Fitting a nanobody to a charged face of a ubiquitin-like protein

The site on this ubiquitin-like domain-containing protein, from a Gemmatimonadaceae bacterium, poses a problem of mixed chemistry. Basic and acidic side chains lie among hydrophobic ones, including a tryptophan, and a binder must cover the greasy surface without leaving buried charges unpaired.

Target sequence: MTSIPFVQSLRTTRDVIRVGDANGAALYVRVEVPDVWDVVRVAASPDASVQSVKSAALAELVPGAEERAWVIKLRGFEVLDESRSLTQAGAVNGTIFLLTHRRRRAVK

Starting nanobody: QVQLQESGGGLVQAGGSLRLSCAASGYTVSDFTNGWYRQAPGKEREFVAAIFDDGETYYADSVKGRFTISRDNAKNTVYLQMNSLKPEDTAVYYCAARDPDRGRGGYWGQGTQVTVSS

In silico complex, binder last:
């Protein structure tokens, strides 16, 4: 595997990532990851946690990511309690999450 | 075929404003994820702003409150209004577009230079 440039090589070929064992109803959401100019589509049980969706997106698009360094947002606001289910956090079918790195400047 | 053409870059004094335009063809801007990225010399390309197909907008923390992304669907054009410019905003700005329903394929413009002098 050659090194992966920022924008041009972090492409997933999967159409949909599954989170949880939804034997029936699933929420179809997508996780936009601007740091790598990419997106994953996720089919998740409504009871799945926001954290599990975040983890699945990072595993696909940013393998080896330290998850605490990444923020998942809904409608412009960080989801502070990632243990909440998708529905508790306010996700519906078609919801777009933003997942981005917490970049902090070095402070001396 | 998708084509993106940036315009509106230039030299501006710190505290000034510029509006960048991205004229798009080969797709409808309201159907895609559209964004702006920038690259300063010696640095990696970094995210600036995005407008999603549903109209939601997101910004990098460094530009939030100063920059506004928008689109004009009749002109098939995406804009970046840049206010309160700082020397650290100096970079080549790239328009980007991607089909949100496909797991491959993105498009980039050629870039437009923005230079902010103190």
């Amino acid at each position: 595997m050659t090194s992966i440039p920022f924008v041009q090589s972090l492409r997933t070929t999967r159409d949909v990532i599954r989170v949880g064992d939804a034997n029936g109803a699933a929420l179809y959401v997508r996780v936009e990851v601007p740091d790598v100019w990419d997106v994953v589509r996720v089919a998740a049980s409504p009871d799945a946690s926001v954290q599990s969706v975040k983890s699945a997106a990072l595993a696909e698009l940013v393998p080896g990511a330290e998850e605490r360094a990444w923020v998942i947002k809904l409608r412009g606001f960080e989801v502070l309690d990632e243990s909440r289910s998708l529905t508790q956090a306010g996700a519906v079918n078609g919801t777009i999450f933003l997942l981005t790195h917490r970049r902090r400047r070095a402070v001396k | 075929q998708v084509q993106l053409q940036e315009s509106g870059g230039g030299l501006v004094q710190a505290g000034g404003s510029l509006r960048l335009s991205c004229a798009a063809s080969g797709y409808t801007v309201s159907d895609f994820t559209n964004g702006w990225y920038r690259q300063a010399p010696g640095k990696e390309r970094e995210f600036v702003a995005a407008i999603f197909d549903d109209g939601e907008t997101y910004y990098a923390d460094s530009v939030k409150g100063r920059f506004t992304i928008s689109r004009d669907n009749a002109k098939n054009t995406v804009y970046l209004q840049m206010n309160s410019l700082k020397p650290e905003d100096t970079a080549v700005y790239y328009c980007a577009a991607r089909d949100p329903d496909r797991g491959r394929g993105g498009y980039w413009g050629q870039g437009t230079q923005v230079t902010v002098s103190s």

All structures and binding changes here come from computer predictions, not laboratory measurements. Numbering is sequential along each chain rather than by antibody convention. Each design edits the running best, initially the starting nanobody, and is compared with it.

1. The first design has lysine in place of the binder's Phe52 and glutamine in place of Arg98. The CDR2 phenylalanine lies against the target's Glu32, Ile96 and Leu98; the CDR3 arginine forms a salt bridge with Glu32 and touches Trp37, Asp38 and Val39. Introducing these edits sharply decreases predicted affinity. No reliable binding arrangement emerges, and lost hydrophobic cover or the lost charge pair could be responsible.

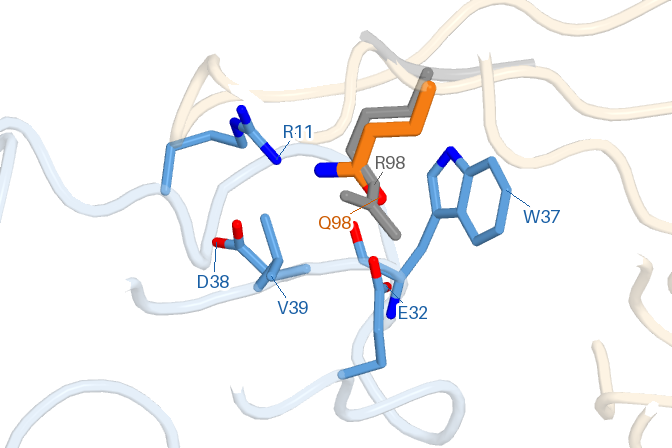
Glutamine (orange) in place of binder Arg98 (gray), overlaid on the earlier pose, with target Glu32, Trp37, Asp38 and Val39 (blue). Throughout, dashed lines are the polar contacts of just the one model drawn; some don't hold up in repeat predictions, and the text doesn't count them.

2. Serine goes in place of the binder's Gly103, whose CDR3 backbone hydrogen-bonds to the target's Arg11. In its presence, predicted binding is diminished. Serine makes no lasting contact, the nanobody shifts, and binder Asp101 and Thr33 lose hold of target Arg41 and Trp37, respectively. The loop may need glycine's flexibility.

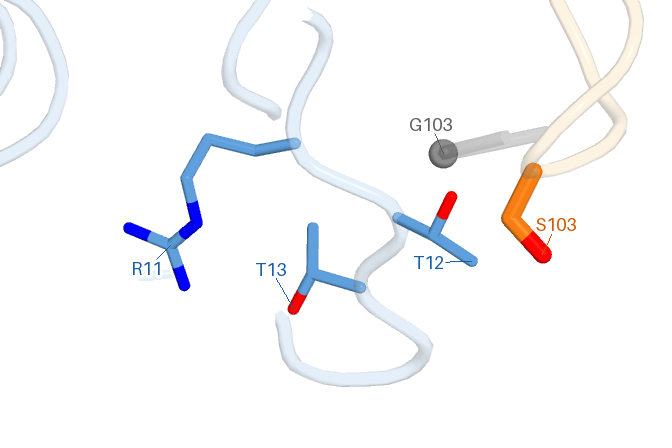
Serine in place of binder Gly103, with target Arg11, Thr12 and Thr13.

3. Consider tyrosine in place of the binder's Asp53 and tryptophan in place of Tyr58, both in CDR2. The aspartate pairs with the target's Arg30, while Tyr58 hydrogen-bonds to the target's Arg75 backbone and rests on Gly76 and Leu98. The edits badly hurt predicted binding. The complex cannot be modelled confidently, perhaps because a salt bridge goes while bulk is added.

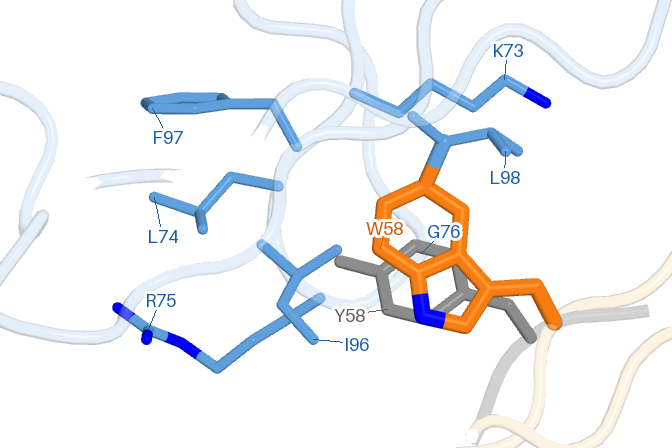
Tryptophan in place of binder Tyr58, with target Lys73, Arg75, Gly76 and Leu98.

4. This design puts lysine in place of the binder's Glu56, a CDR2 residue that grazes the target's Arg75 and Ile96. What the edit does is reduce predicted binding. Lysine finds no stable partner, and in the shifted pose binder Tyr58 gains a hydrogen bond to target Lys73 while binder Asp101 loses target Arg41. Repulsion from the target's Arg75 is a plausible cause.

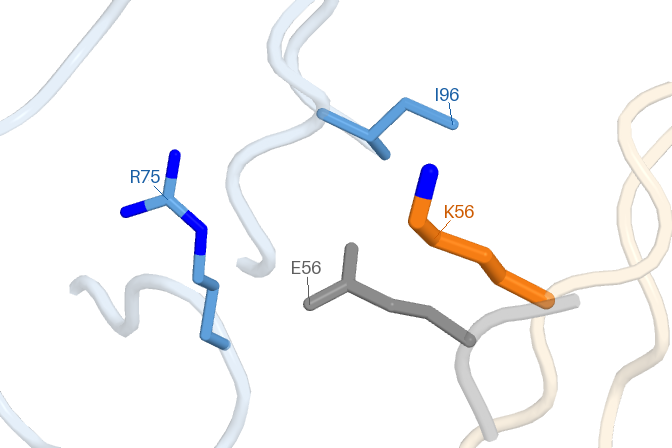
Lysine in place of binder Glu56, with target Arg75 and Ile96.

5. The binder takes glutamine in place of Glu56, glutamate in place of Tyr58 and proline in place of Gly105. The first two border the target's Arg75, and the CDR3 glycine has no consistent contact. Introducing the three increases predicted affinity, making this the running best. As the pose adjusts, Gln56 hydrogen-bonds to the target's Arg75 backbone, Glu58 pairs with target Lys73 and touches Leu98, and Pro105's backbone hydrogen-bonds to target Trp37. Binder Arg104 also gains a salt bridge to target Asp38. Better charge matching probably helps, but the edits share the credit.

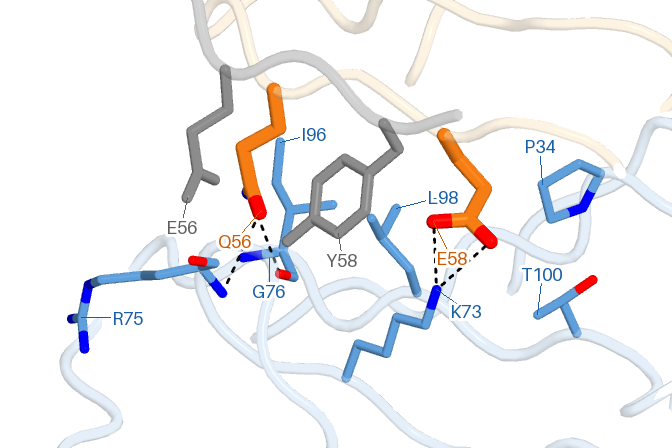
Glutamate in place of binder Tyr58 and glutamine in place of Glu56, with target Lys73, Arg75, Ile96 and Leu98.

6. Next come proline in place of the binder's Gly35, alanine in place of Arg102 and lysine in place of Arg104. The CDR1 glycine brushes the target's Trp37; in CDR3, Arg102 touches target Leu10, and Arg104 lies on Trp37 and pairs with Asp38. With these edits, modelled binding appears diminished. Pro35 reaches the target's Trp37, but Ala102 and Lys104 only skim the surface, and binder Thr33 and Pro105 slip off that tryptophan. One new contact seemingly cannot offset the losses.

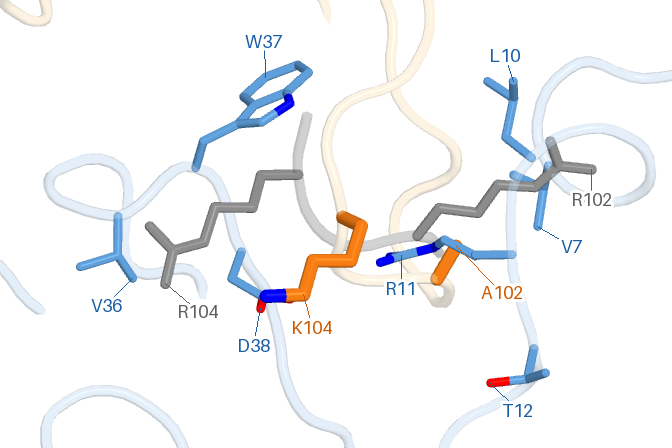
Alanine in place of binder Arg102 and lysine in place of Arg104, with target Leu10, Arg11, Trp37 and Asp38.

7. Now take serine in place of the binder's Asp53, phenylalanine in place of Ala97 and leucine in place of Pro100. Asp53 pairs with the target's Arg30; in CDR3, Ala97 grazes target Trp37, and Pro100 grazes Arg30, Glu32 and Val39. The edits greatly hurt predicted binding. Serine loses the salt bridge, the larger side chains add no packing, and binder Arg104 and Pro105 lose their bonds to target Asp38 and Trp37. These uncompensated losses likely explain the drop.

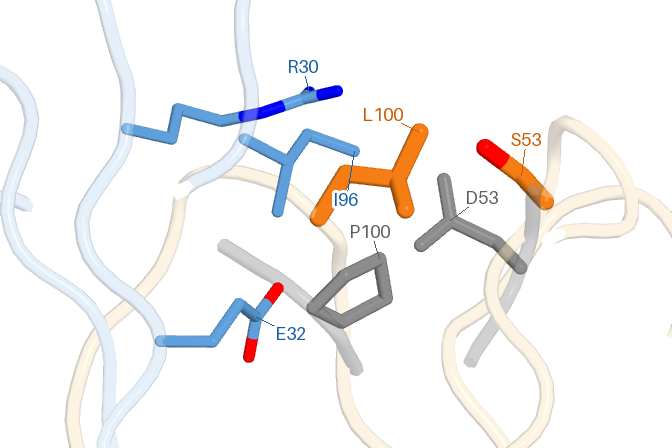
Leucine in place of binder Pro100 and serine in place of Asp53, with target Arg30, Glu32 and Ile96.

8. Here tyrosine stands in place of the binder's Asp54, which touches the target's Ile96 from CDR2, and lysine in place of Arg104, the partner of target Asp38. Their predicted effect is to reduce binding steeply. Tyr54 keeps the old contact. Lys104 still touches target Trp37 and Asp38 but trades the salt bridge for a backbone hydrogen bond, and binder Thr33 loses its bond to target Glu32. Lysine may substitute poorly for arginine's broad charged group, though the tyrosine could also be costly.

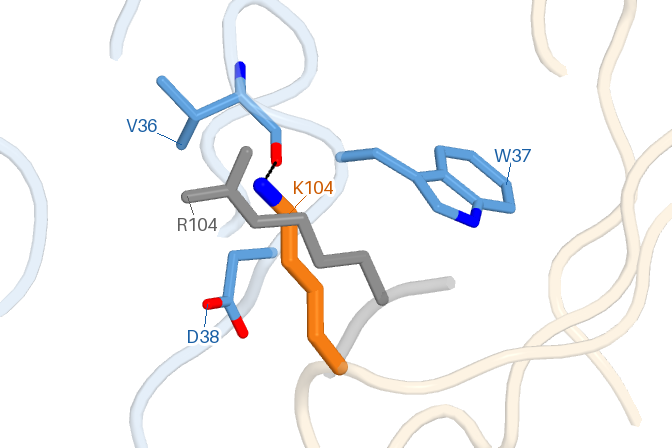
Lysine in place of binder Arg104, with target Val36, Trp37 and Asp38.

9. The edits are valine in place of the binder's Thr33 and glutamate in place of Asp101. The CDR1 threonine hydrogen-bonds to the target's Glu32 and touches Trp37, while Asp101 now only skims target Arg30, Val39 and Arg41. Introducing the pair increases predicted affinity, and it is carried forward. In the shifted pose, Val33 keeps the tryptophan contact without the hydrogen bond, and Glu101 grazes target Arg41. A greasier neighbour may suit the tryptophan, but the contacts offer no clear explanation.

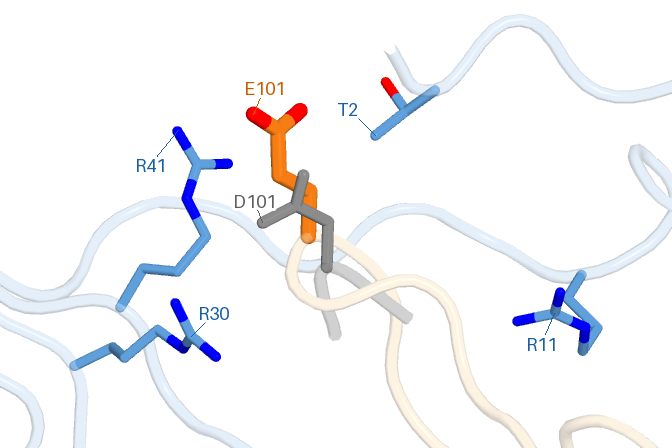
Glutamate in place of binder Asp101, with target Arg11, Arg30 and Arg41.

10. Phenylalanine goes in place of the binder's Asp53, the partner of target Arg30. In its presence, predicted binding is greatly diminished. The pose moves and the ring settles against the target's Arg30 and Ile96. Because this edit stands alone, it suggests that packing cannot replace the salt bridge.

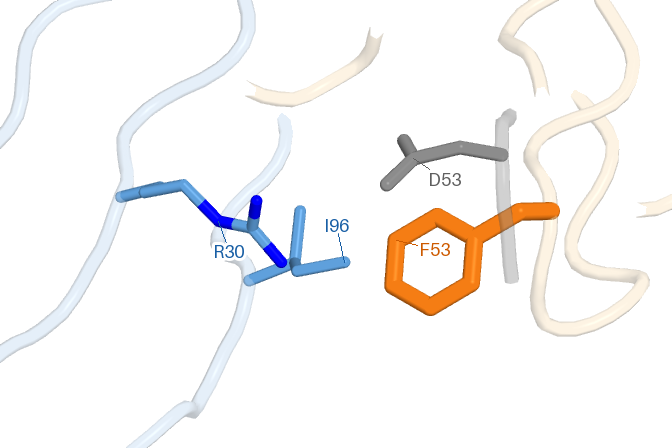
Phenylalanine in place of binder Asp53, with target Arg30 and Ile96.

11. Consider arginine in place of the binder's Phe32, glycine in place of Asp53 and glutamate in place of Asp54. Phe32, in CDR1, has no regular contact, Asp53 pairs with target Arg30, and Asp54 brushes target Ile96. The edits severely hurt predicted binding. No dependable pose remains; losing the salt bridge is a likely contributor.

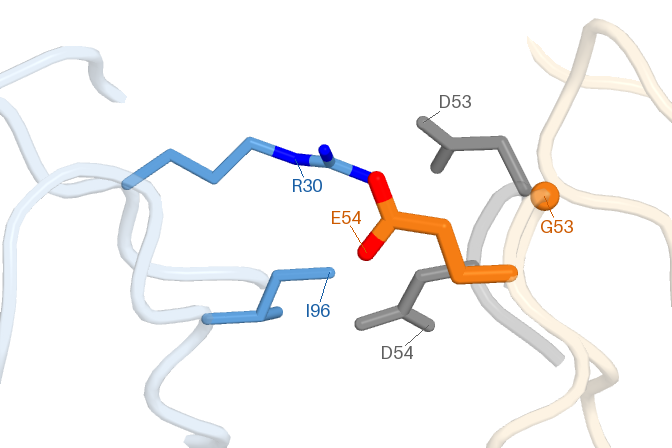
Glutamate in place of binder Asp54 and glycine in place of Asp53, overlaid on the earlier pose, with target Arg30 and Ile96.

12. This design has proline in place of the binder's Asp53, glutamate in place of Asp99 and tyrosine in place of Arg104. Asp53 and Arg104 pair with the target's Arg30 and Asp38, while Asp99, in CDR3, has no settled partner. What the edits do is reduce predicted binding. The nanobody docks differently, with Tyr104 across target Glu32, Trp37, Asp38 and Val39, and neither Pro53 nor Glu99 engaged. The ring's packing may only partly repay the lost charge pairs.

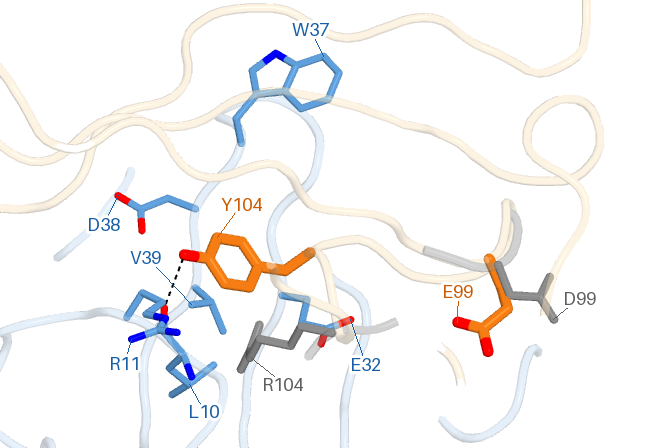
Tyrosine in place of binder Arg104 and glutamate in place of Asp99, with the old binder overlaid on the new pose and target Glu32, Trp37, Asp38 and Val39.

13. The binder takes asparagine in place of Phe52, which covers the target's Glu32 and Leu98, and glutamine in place of Ala96, which meets target Trp37 from CDR3. Introducing them sharply decreases predicted affinity. The binder's placement becomes uncertain, plausibly because polar amides now face hydrophobic surface.

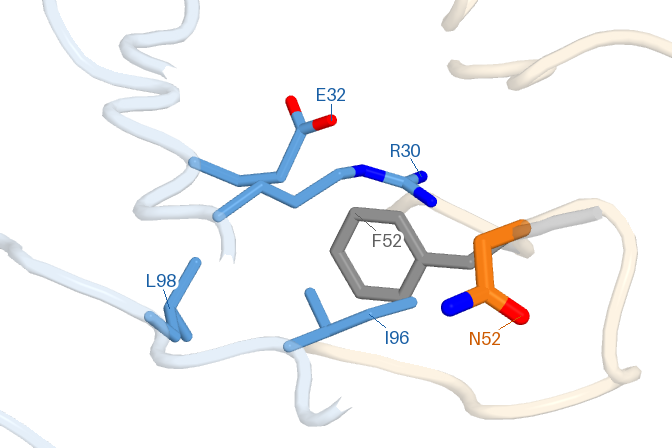
Asparagine in place of binder Phe52, overlaid on the earlier pose, with target Glu32, Ile96 and Leu98.

14. Next are valine in place of the binder's Ala97, asparagine in place of Arg98 and serine in place of Pro100. Arg98 pairs with the target's Glu32 and lies on Trp37 and Val39; the other two make glancing contacts. With these edits, modelled binding appears much diminished. No trustworthy pose forms. As in design 1, losing the arginine is a suspect, though it never changes alone.

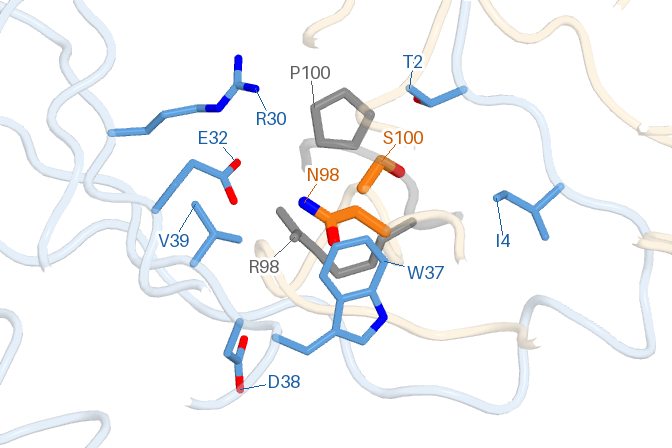
Asparagine in place of binder Arg98 and serine in place of Pro100, overlaid on the earlier pose, with target Arg30, Glu32, Trp37 and Val39.

15. Take arginine in place of the binder's Gly35, which brushes target Trp37, and valine in place of Gly103, which skims target Arg14, Asp38 and Val39. The pair badly hurts predicted binding. The complex has no convincing arrangement, perhaps because these positions leave little room for side chains.

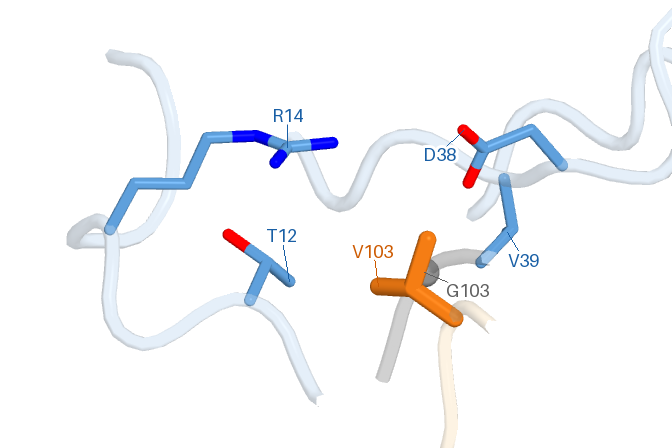
Valine in place of binder Gly103, with target Thr12, Arg14, Asp38 and Val39.

16. Leucines go in place of the binder's Asp31 and Phe32, CDR1 residues without lasting contacts, and alanine in place of Asp53, the partner of target Arg30. Their predicted effect is to reduce binding heavily. The pose is unresolved. The missing salt bridge again offers a reason, although the leucines might also disturb CDR1.

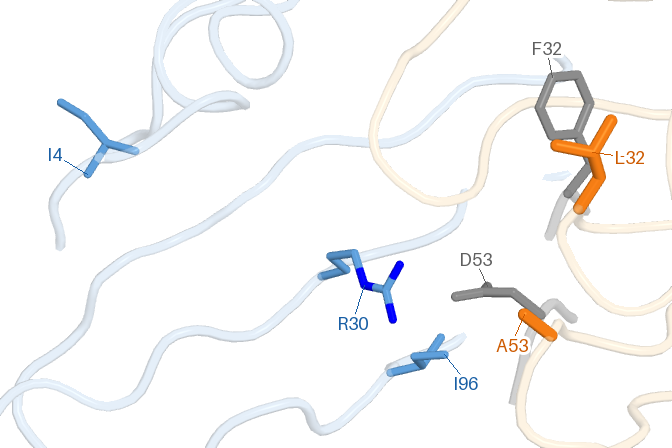
Alanine in place of binder Asp53 and leucine in place of Phe32, with target Ile4, Arg30 and Ile96.

17. Tyrosine stands in place of the binder's Phe52, which rests on the target's Glu32 and Leu98. Introducing it increases predicted affinity, giving a new running best. Tyrosine touches the same residues and shows no new hydrogen bond, so the contacts leave the gain unexplained.

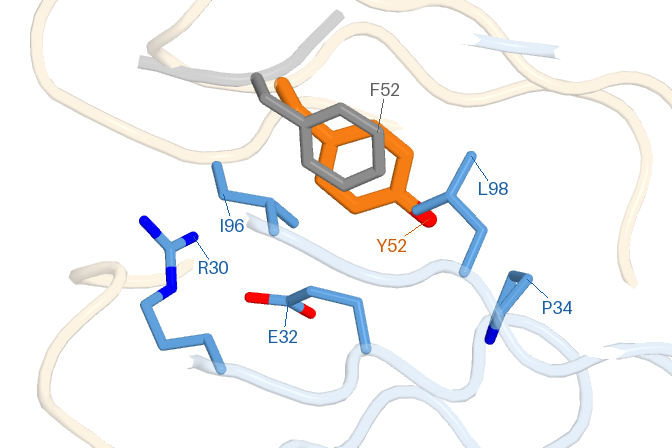
Tyrosine in place of binder Phe52, with target Glu32, Ile96 and Leu98.

18. Leucine goes in place of the binder's Tyr52, over target Glu32 and Leu98. In its presence, predicted binding appears about the same, and the running best keeps tyrosine. Leucine preserves both contacts, and binder Arg98 gains one with target Asp38. Nonpolar bulk seems sufficient here, even without a ring.

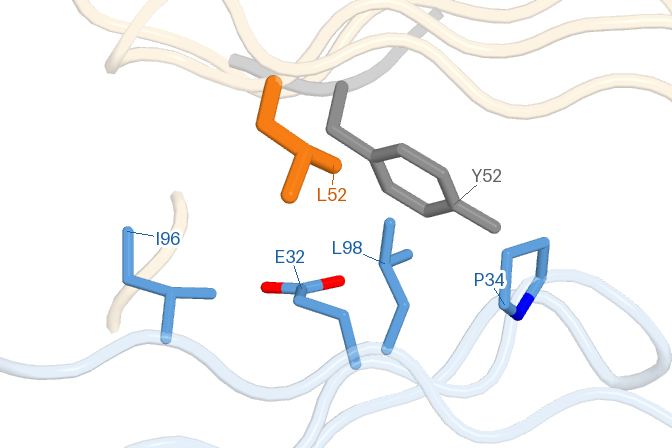
Leucine in place of binder Tyr52, with target Glu32, Ile96 and Leu98.

The best overall is design 17, which carries Val33, Tyr52, Gln56, Glu58, Glu101 and Pro105. Its interface is modelled confidently, and it is predicted to bind far better than the start.

Final nanobody: QVQLQESGGGLVQAGGSLRLSCAASGYTVSDFVNGWYRQAPGKEREFVAAIYDDGQTEYADSVKGRFTISRDNAKNTVYLQMNSLKPEDTAVYYCAARDPERGRPGYWGQGTQVTVSS

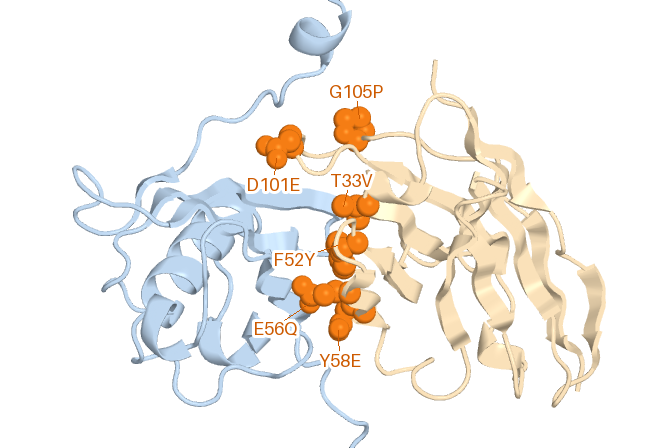
The final complex, with the target pale blue, the binder pale orange and side chains that differ from the start as orange spheres.

The predictions favor a binder that answers this target's charges: Asp53 for the target's Arg30, Arg98 for its Glu32, Arg104 for its Asp38 and Glu58 for its Lys73. The evidence is most direct for Asp53, since the others change only alongside further edits.

They also favor close cover of the target's Trp37, supplied by the binder's Val33, Ala96, both of those arginines, the Pro105 backbone and framework Tyr37 and Trp108. Binder Phe47 and Tyr37 hold the target's Pro34. Binder position 52 suits tyrosine or leucine against target Leu98, and position 56 accommodates neutral glutamine, which ends up hydrogen-bonded to the target's Ile96 backbone.

The predictions discourage replacing the binder's Asp53, putting lysine at 56 or adding a side chain at Gly103. More tentatively, they disfavor lysine or asparagine at binder position 52, enlarging Gly35 and giving up Arg98 or Arg104.